Researcher: What is the target?

Modeller: RecX from Bacillota, a regulator of the recombination protein RecA, possibly just one domain of it. The site spans helices and adjoining loops. Structures and binding changes alike are computed here, not measured.

Researcher: The target sequence is MKKNRLASSPMDAALDYLSDRARTVREVEEKLDSLNYGEYEVNQVISRLIELKYLDDEKYAADFITTRLATKPISRKKLWTQLYAHKLSKDVINAALEAVTPETEQENALTVAKKFNAQFASLEEHERKQRVTRRLMGRGFGYDAAKCALETIYNNADDVDFSYADDDDGE

The starting nanobody, numbered sequentially along its chain, is QVQLQESGGGLVQAGGSLRLSCAVSGILSSIDFVYWYRQAPGKQRELVAIIANNGSPLYADSAKGRFTISRDNTKNTVYLQMDNLKPEDTAVYYCNANKGFSAYWGQGTQVTVSS

Co-folded model of the target and the binder:
């Protein structure tokens, strides 16, 4: 009797997986598949969790963008890649990123540039400008946003190399 | 930073009732989900009940029909009403709050159900 019953239901497994952070629909599906639940059971659990708003990929993408930009601004391009790594559909990602307008992108790039300009204040302006530029590239900002940020702080974007990037995830 | 404090545990006779409280140090309406877990000695922690921001509850099979989870945003508190308690409900009960991509745990409250 005990040996013929699962220790938990697929719903209980899904809810436990959600207990430490938000997950996407596909992430929960893959988790339940890895536990060898049948496709029909998994689909029933997923449908019920969506109905109850325990899973919501549109909300997930919106919250991810808001949280990430509030704590460590990155480019729209880098947000896309990070959202895709969480197994969101391209349509969901692209719709959510409509909130990241070119104007927002420029503001975020300027915020990042100001942070690192202050951090590198001891450096001579030419070297500081190049170091700030590499941080902007490391955050995934494109030429247009990075150029606008440099022009705002230094009055020009001259004599910098946009081809190098410094990753600051560990700083 | 969200901090959680459970209360309301204690010793109760089988068939009795207890109401557990999970006080949230932040704004409860900003919390996406609050979970109640329990852990008996020598056993794995197990889910008991969940309540979403919109008030939608879900229950583990062991809790259905006997336990009720609710939230009071004005008091920043989530409750677990436990009725018809059984000795097998004896455990440390923990609340867990999920806000976006972070989770926070309380210290737990002991519930002991005597036969």
């Amino acid at each position: 009797m005990k040996k013929n019953r699962l220790a938990s239901s697929p719903m209980d497994a899904a809810l436990d997986y959600l207990s430490d952070r938000a997950r996407t629909v596909r992430e929960v599906e893959e988790k339940l598949d890895s536990l060898n639940y049948g496709e029909y059971e998994v689909n029933q659990v997923i449908s019920r969790l969506i109905e109850l708003k325990y899973l919501d990929d549109e909300k997930y993408a919106a919250d991810f963008i808001t949280t990430r930009l509030a704590t460590k601004p990155i480019s729209r391009k880098k947000l896309w890649t990070q959202l895709y790594a969480h197994k969101l559909s391209k349509d969901v990602i692209n719709a959510a990123l409509e909130a990241v307008t070119p104007e927002t992108e420029q503001e975020n790039a300027l915020t990042v540039a100001k942070k690192f300009n202050a951090q590198f204040a001891s450096l001579e302006e030419h070297e500081r400008k190049q170091r700030v530029t590499r941080r902007l590239m490391g955050r995934g900002f494109g030429y247009d946003a990075a150029k606008c940020a440099l022009e705002t702080i230094y009055n020009n974007a001259d004599d910098v190399d946009f081809s190098y990037a410094d990753d600051d995830d560990g700083e | 930073q969200v901090q959680l404090q459970e209360s309301g545990g204690g010793l109760v006779q089988a068939g009795g009732s207890l109401r557990l409280s999970c006080a949230v140090s932040g704004i409860l309406s900003s919390i996406d989900f609050v979970y109640w877990y329990r852990q008996a000695p020598g056993k794995q922690r197990e889910l008991v009940a969940i309540i979403a921001n919109n008030g939608s509850p879900l229950y583990a099979d062991s809790a259905k029909g006997r336990f009720t989870i609710s939230r009071d945003n004005t008091k920043n508190t989530v409750y677990l009403q436990m009725d018809n308690l059984k000795p097998e409900d004896t455990a440390v009960y923990y609340c867990n709050a999920n806000k976006g991509f972070s989770a926070y745990w309380g210290q737990g409250t002991q519930v002991t159900v005597s036969s």

In its CDR2, I50 rests on target L15 and Y54. In CDR3, G100 forms a backbone-to-backbone hydrogen bond with target A22. What is the verdict on I50L with G100Y: tighter, looser or the same?

Modeller: Predicted to be much looser, so we keep the start. The old contacts survive and the tyrosine reaches target D63, which leaves the drop unexplained.

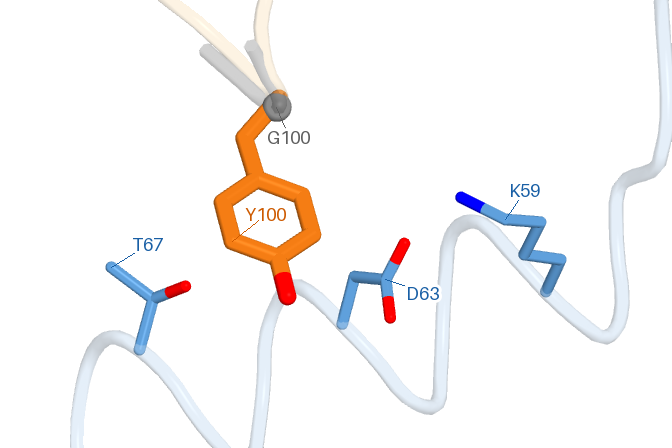
G100Y near target K59, D63 and T67, with the old side chain gray, the new one orange and target residues blue. Each close-up shows one of several predicted models, with close polar atoms joined by dashes; some don't hold up in repeat predictions, and the text doesn't count them.

Researcher: A52 in CDR2 lies against target Y54. Would A52P be worth keeping, together with G100K?

Modeller: Yes, predicted binding improves, making this the working design. Proline retains the contact and may stiffen the loop. Lysine keeps the backbone bond and lies against target D63, whose negative charge plausibly suits it. Either mutation could be responsible.

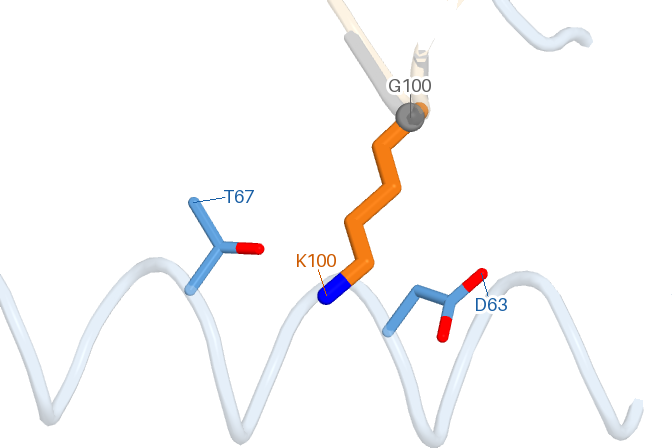
G100K beside target D63 and T67.

Researcher: In CDR2, G55 grazes target L52, while L58 contacts target L15, L52 and Y54. Are I50L, G55S and L58F likely to harm binding?

Modeller: No, they are predicted to be about neutral, and are not carried forward. Serine bonds to the target's L52 backbone, and phenylalanine trades that residue for target M11. Binder Y35 loses its bond to target L18, so gains and losses may cancel.

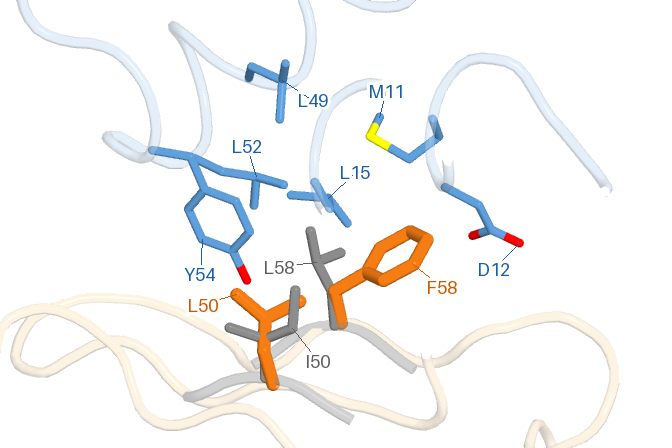
L58F and I50L among target M11, L15, L52 and Y54.

Researcher: In CDR3, F101 nestles among target A22, Y60, D63, F64 and T67, and S102 brushes target D20. Your verdict on F101L with S102G?

Modeller: Far looser by prediction, with no reliable binding arrangement. Leucine may underfill the ring's place, and glycine may make the loop too flexible.

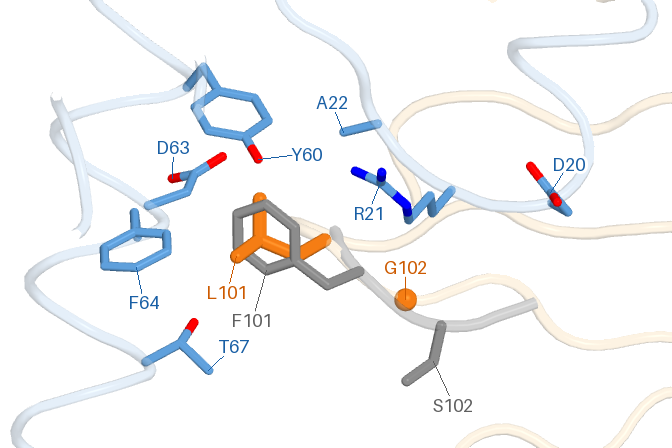
F101L and S102G near target D20, A22, Y60 and F64.

Researcher: P52 touches target Y54, and S102 and A103 sit by target D20. Would P52W, S102K and A103N be worth adopting?

Modeller: No, predicted binding declines sharply, and the model cannot place the nanobody with confidence. All the replacements are larger, so crowding is one possibility.

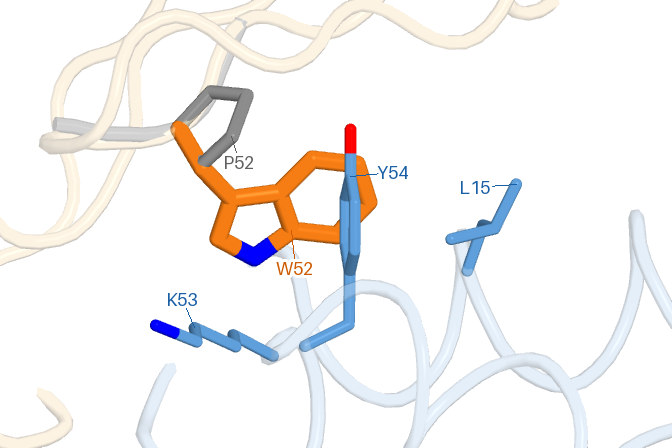
P52W overlaid on the earlier pose, near target L15, K53 and Y54.

Researcher: Binder N54 skims target L52 and K53, S56 bonds to target Y54 through backbone, and L58 still meets target L15, L52 and Y54. Are N54K, S56Y and L58Y likely to hurt?

Modeller: No, they are predicted to help, and join the working design. K54 remains peripheral and Y56 keeps the backbone bond. Y58 covers target M11 and L15 and hydrogen-bonds to target D12. A ring with a hydroxyl suits a greasy patch edged by an acid, though its share of the gain is unknown.

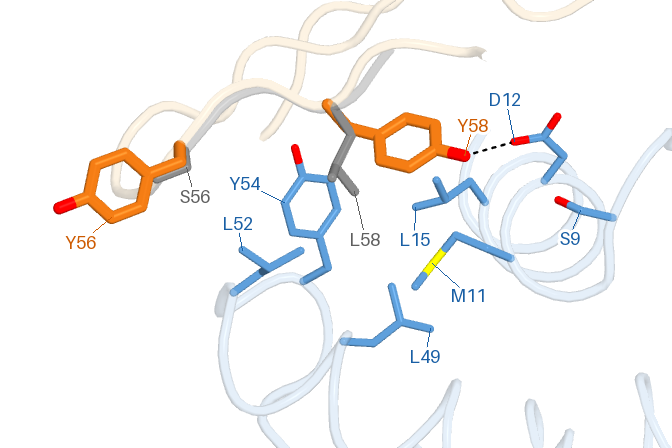
L58Y and S56Y around target M11, D12, L15 and Y54.

Researcher: N98 in CDR3 bonds to the target's L18 backbone and leans on target R21. I50 and F101 retain their contacts. Tighter or looser with I50L, N98Y and F101N?

Modeller: Much looser in the prediction, with no dependable pose. Small, polar asparagine seems a poor substitute for phenylalanine beside aromatic residues, and tyrosine may be too bulky at 98.

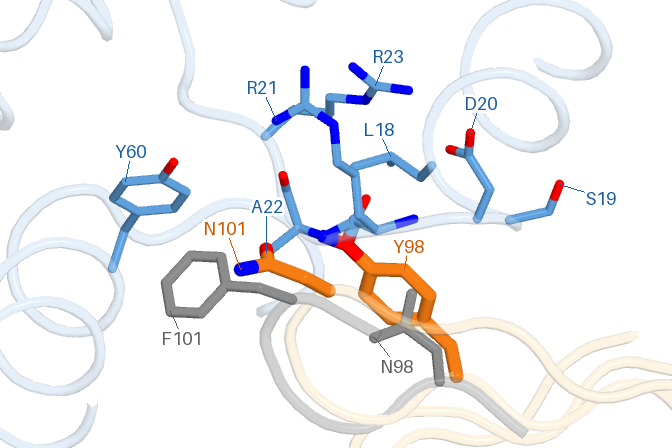
F101N and N98Y near target L18, R21, A22 and Y60.

Researcher: From those same contacts at 50 and 98, would I50M with N98Q be worth keeping?

Modeller: Yes, modelled binding improves, and the working design takes both. M50 touches only target Y54, which binder Y58 now also reaches. Q98 gives up the backbone bond but lies along target S19 and R21. Longer, flexible side chains may simply fit better.

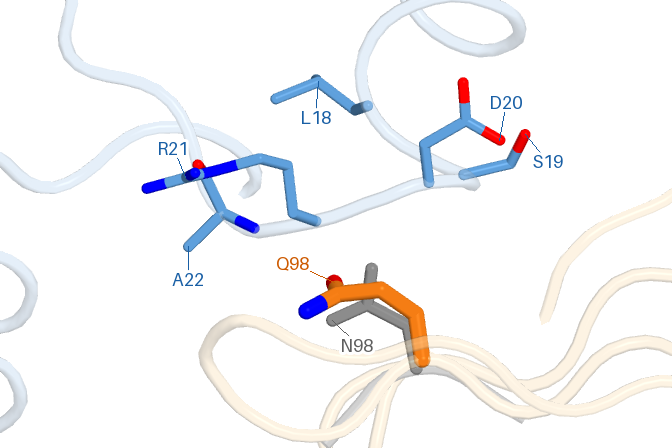
N98Q alongside target L18, S19 and R21.

Researcher: Y58 now covers target M11, L15 and Y54 and bonds to D12, while F101 holds the patch around target F64. Is Y58Q with F101L likely to be harmful?

Modeller: Yes, the predicted loss is large and the pose uncertain. Removing both rings probably strips away too much packing.

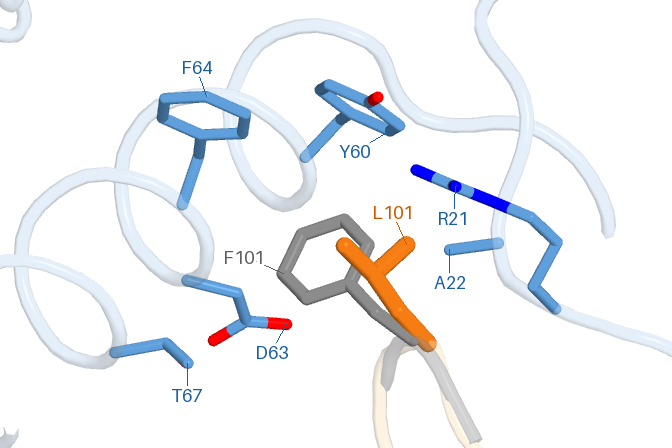
F101L overlaid on the earlier pose, near target Y60, F64 and T67.

Researcher: F33 in CDR1 rests on target Y54. What is the verdict on F33Y with Y58M?

Modeller: Predicted to be far looser, with no trustworthy pose. Methionine cannot replace the hydroxyl's bond to target D12, and the new hydroxyl at 33 may fit poorly.

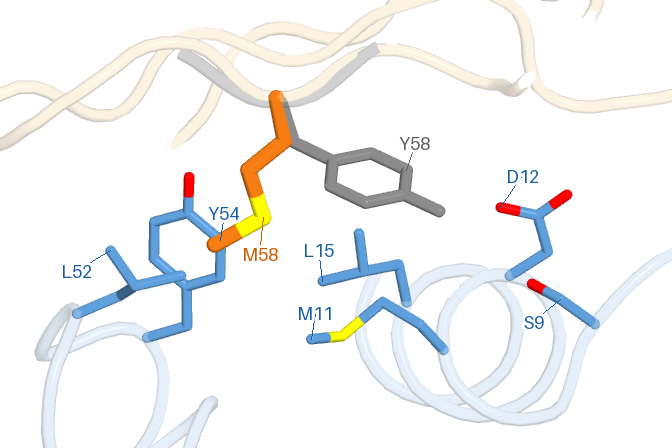
Y58M overlaid on the earlier pose, near target M11, D12 and L15.

Researcher: A103 touches target D20. Would A103I be worth adopting with Y58F?

Modeller: No, expected binding falls steeply, and placement is uncertain. Phenylalanine lacks the hydroxyl, while isoleucine puts greasy bulk beside an acid. Phenylalanine at 58 is tolerated in the earlier mutant with G55S, so the ring swap alone may not explain this.

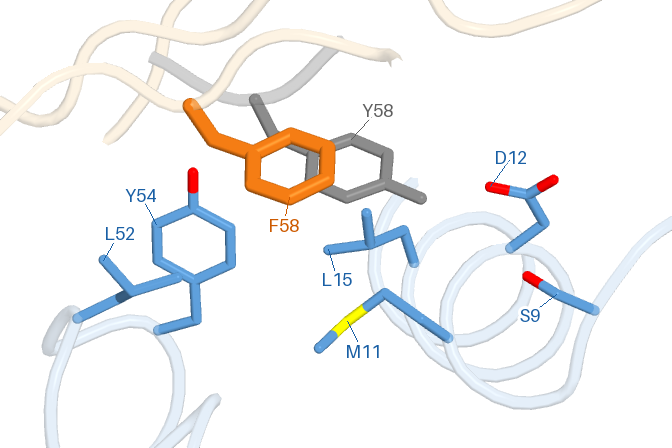
Y58F near target M11, D12, L15 and Y54.

Researcher: D32 in CDR1 forms a salt bridge with target K59, despite the like charge of target D63 nearby. Y56 and K100 have their backbone bonds, and K100 touches D63. Are D32P, Y56W and K100H likely to do harm?

Modeller: Yes, predicted binding weakens, so they are dropped. The backbone bonds persist and histidine bonds to target D63, but proline makes no lasting contact. Losing the salt bridge and lysine's charge may outweigh the gains.

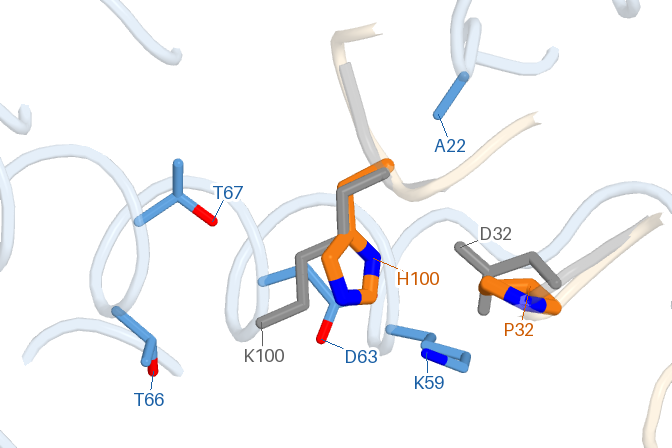
K100H and D32P near target A22, K59 and D63.

Researcher: Q98 lies on target S19 and R21, and K100 on target D63. Your verdict on Q98L with K100G?

Modeller: Much looser, the model predicts. Leucine keeps only target R21, glycine keeps only the backbone bond, and binder F101 loses target T67. That suggests these side chains help seat CDR3.

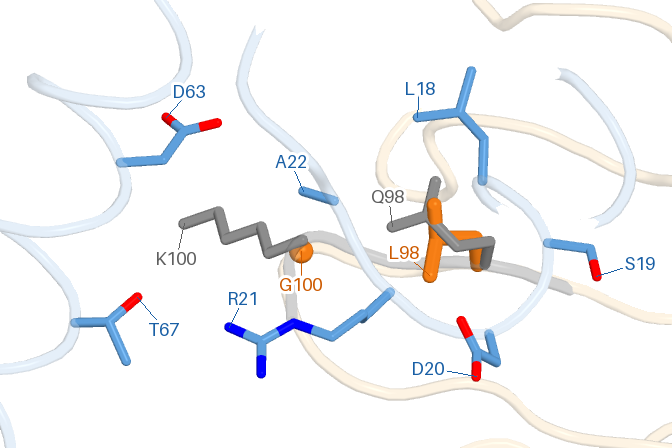
Q98L and K100G near target S19, R21, D63 and T67.

Researcher: N96 in CDR3 bonds to the target's S19 backbone, and Y58 to target D12. Would N96Y with Y58F be worth keeping?

Modeller: No, computed binding drops heavily, with no convincing pose. Both bonds are probably forfeited, and tyrosine may not fit at 96.

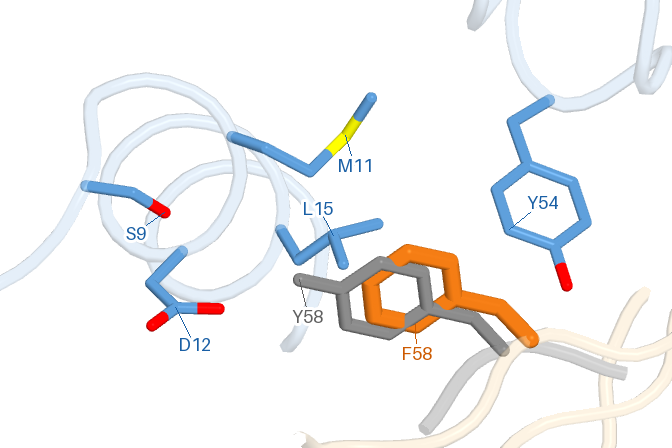
Y58F beside target D12, L15 and Y54.

Researcher: F33 and Y56 both engage target Y54, and F101 still fills its patch. Are F33N, Y56V and F101L likely to be harmful?

Modeller: Yes, severely, by prediction. N33 and V56 lose steady contact, and L101 keeps target Y60, D63 and F64 but not A22 or T67. Binder Y35, Y37 and Q98 also shed contacts, suggesting a wider loosening.

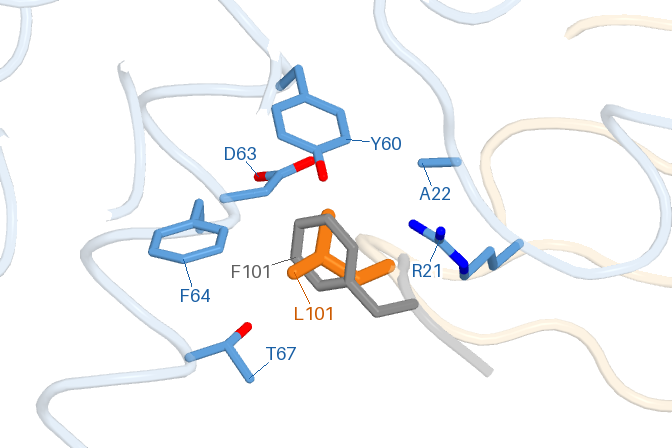
F101L among target A22, Y60, F64 and T67.

Researcher: Which design comes out best overall?

Modeller: The one with I50M, A52P, N54K, S56Y, L58Y, N98Q and G100K. It has a confident modelled interface and is predicted to bind far better than the start: QVQLQESGGGLVQAGGSLRLSCAVSGILSSIDFVYWYRQAPGKQRELVAMIPNKGYPYYADSAKGRFTISRDNTKNTVYLQMDNLKPEDTAVYYCNAQKKFSAYWGQGTQVTVSS

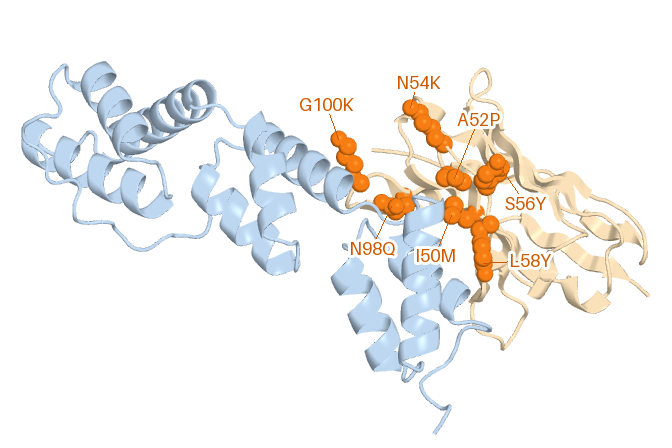
The final complex, with the target pale blue, the binder pale orange and changed side chains as orange spheres.

Researcher: What does this target want from a binder?

Modeller: The predictions favor aromatic rings on two patches: binder F101 against target Y60 and F64, and Y58 over target M11 and L15, with its hydroxyl reaching D12. Binder F33 and M50 supply nonpolar packing on target Y54.

Between the patches, they favor polar groups along target D16 to R21, supplied by binder Y35, Y37, N96 and Q98. They also favor opposite charges, with binder D32 by target K59 and K100 by target D63.

They disfavor smaller side chains at binder 101, nonaromatic ones replacing Y58, and added bulk at 52, 96 or 103. Every mutant combines mutations, so these individual preferences remain inferences.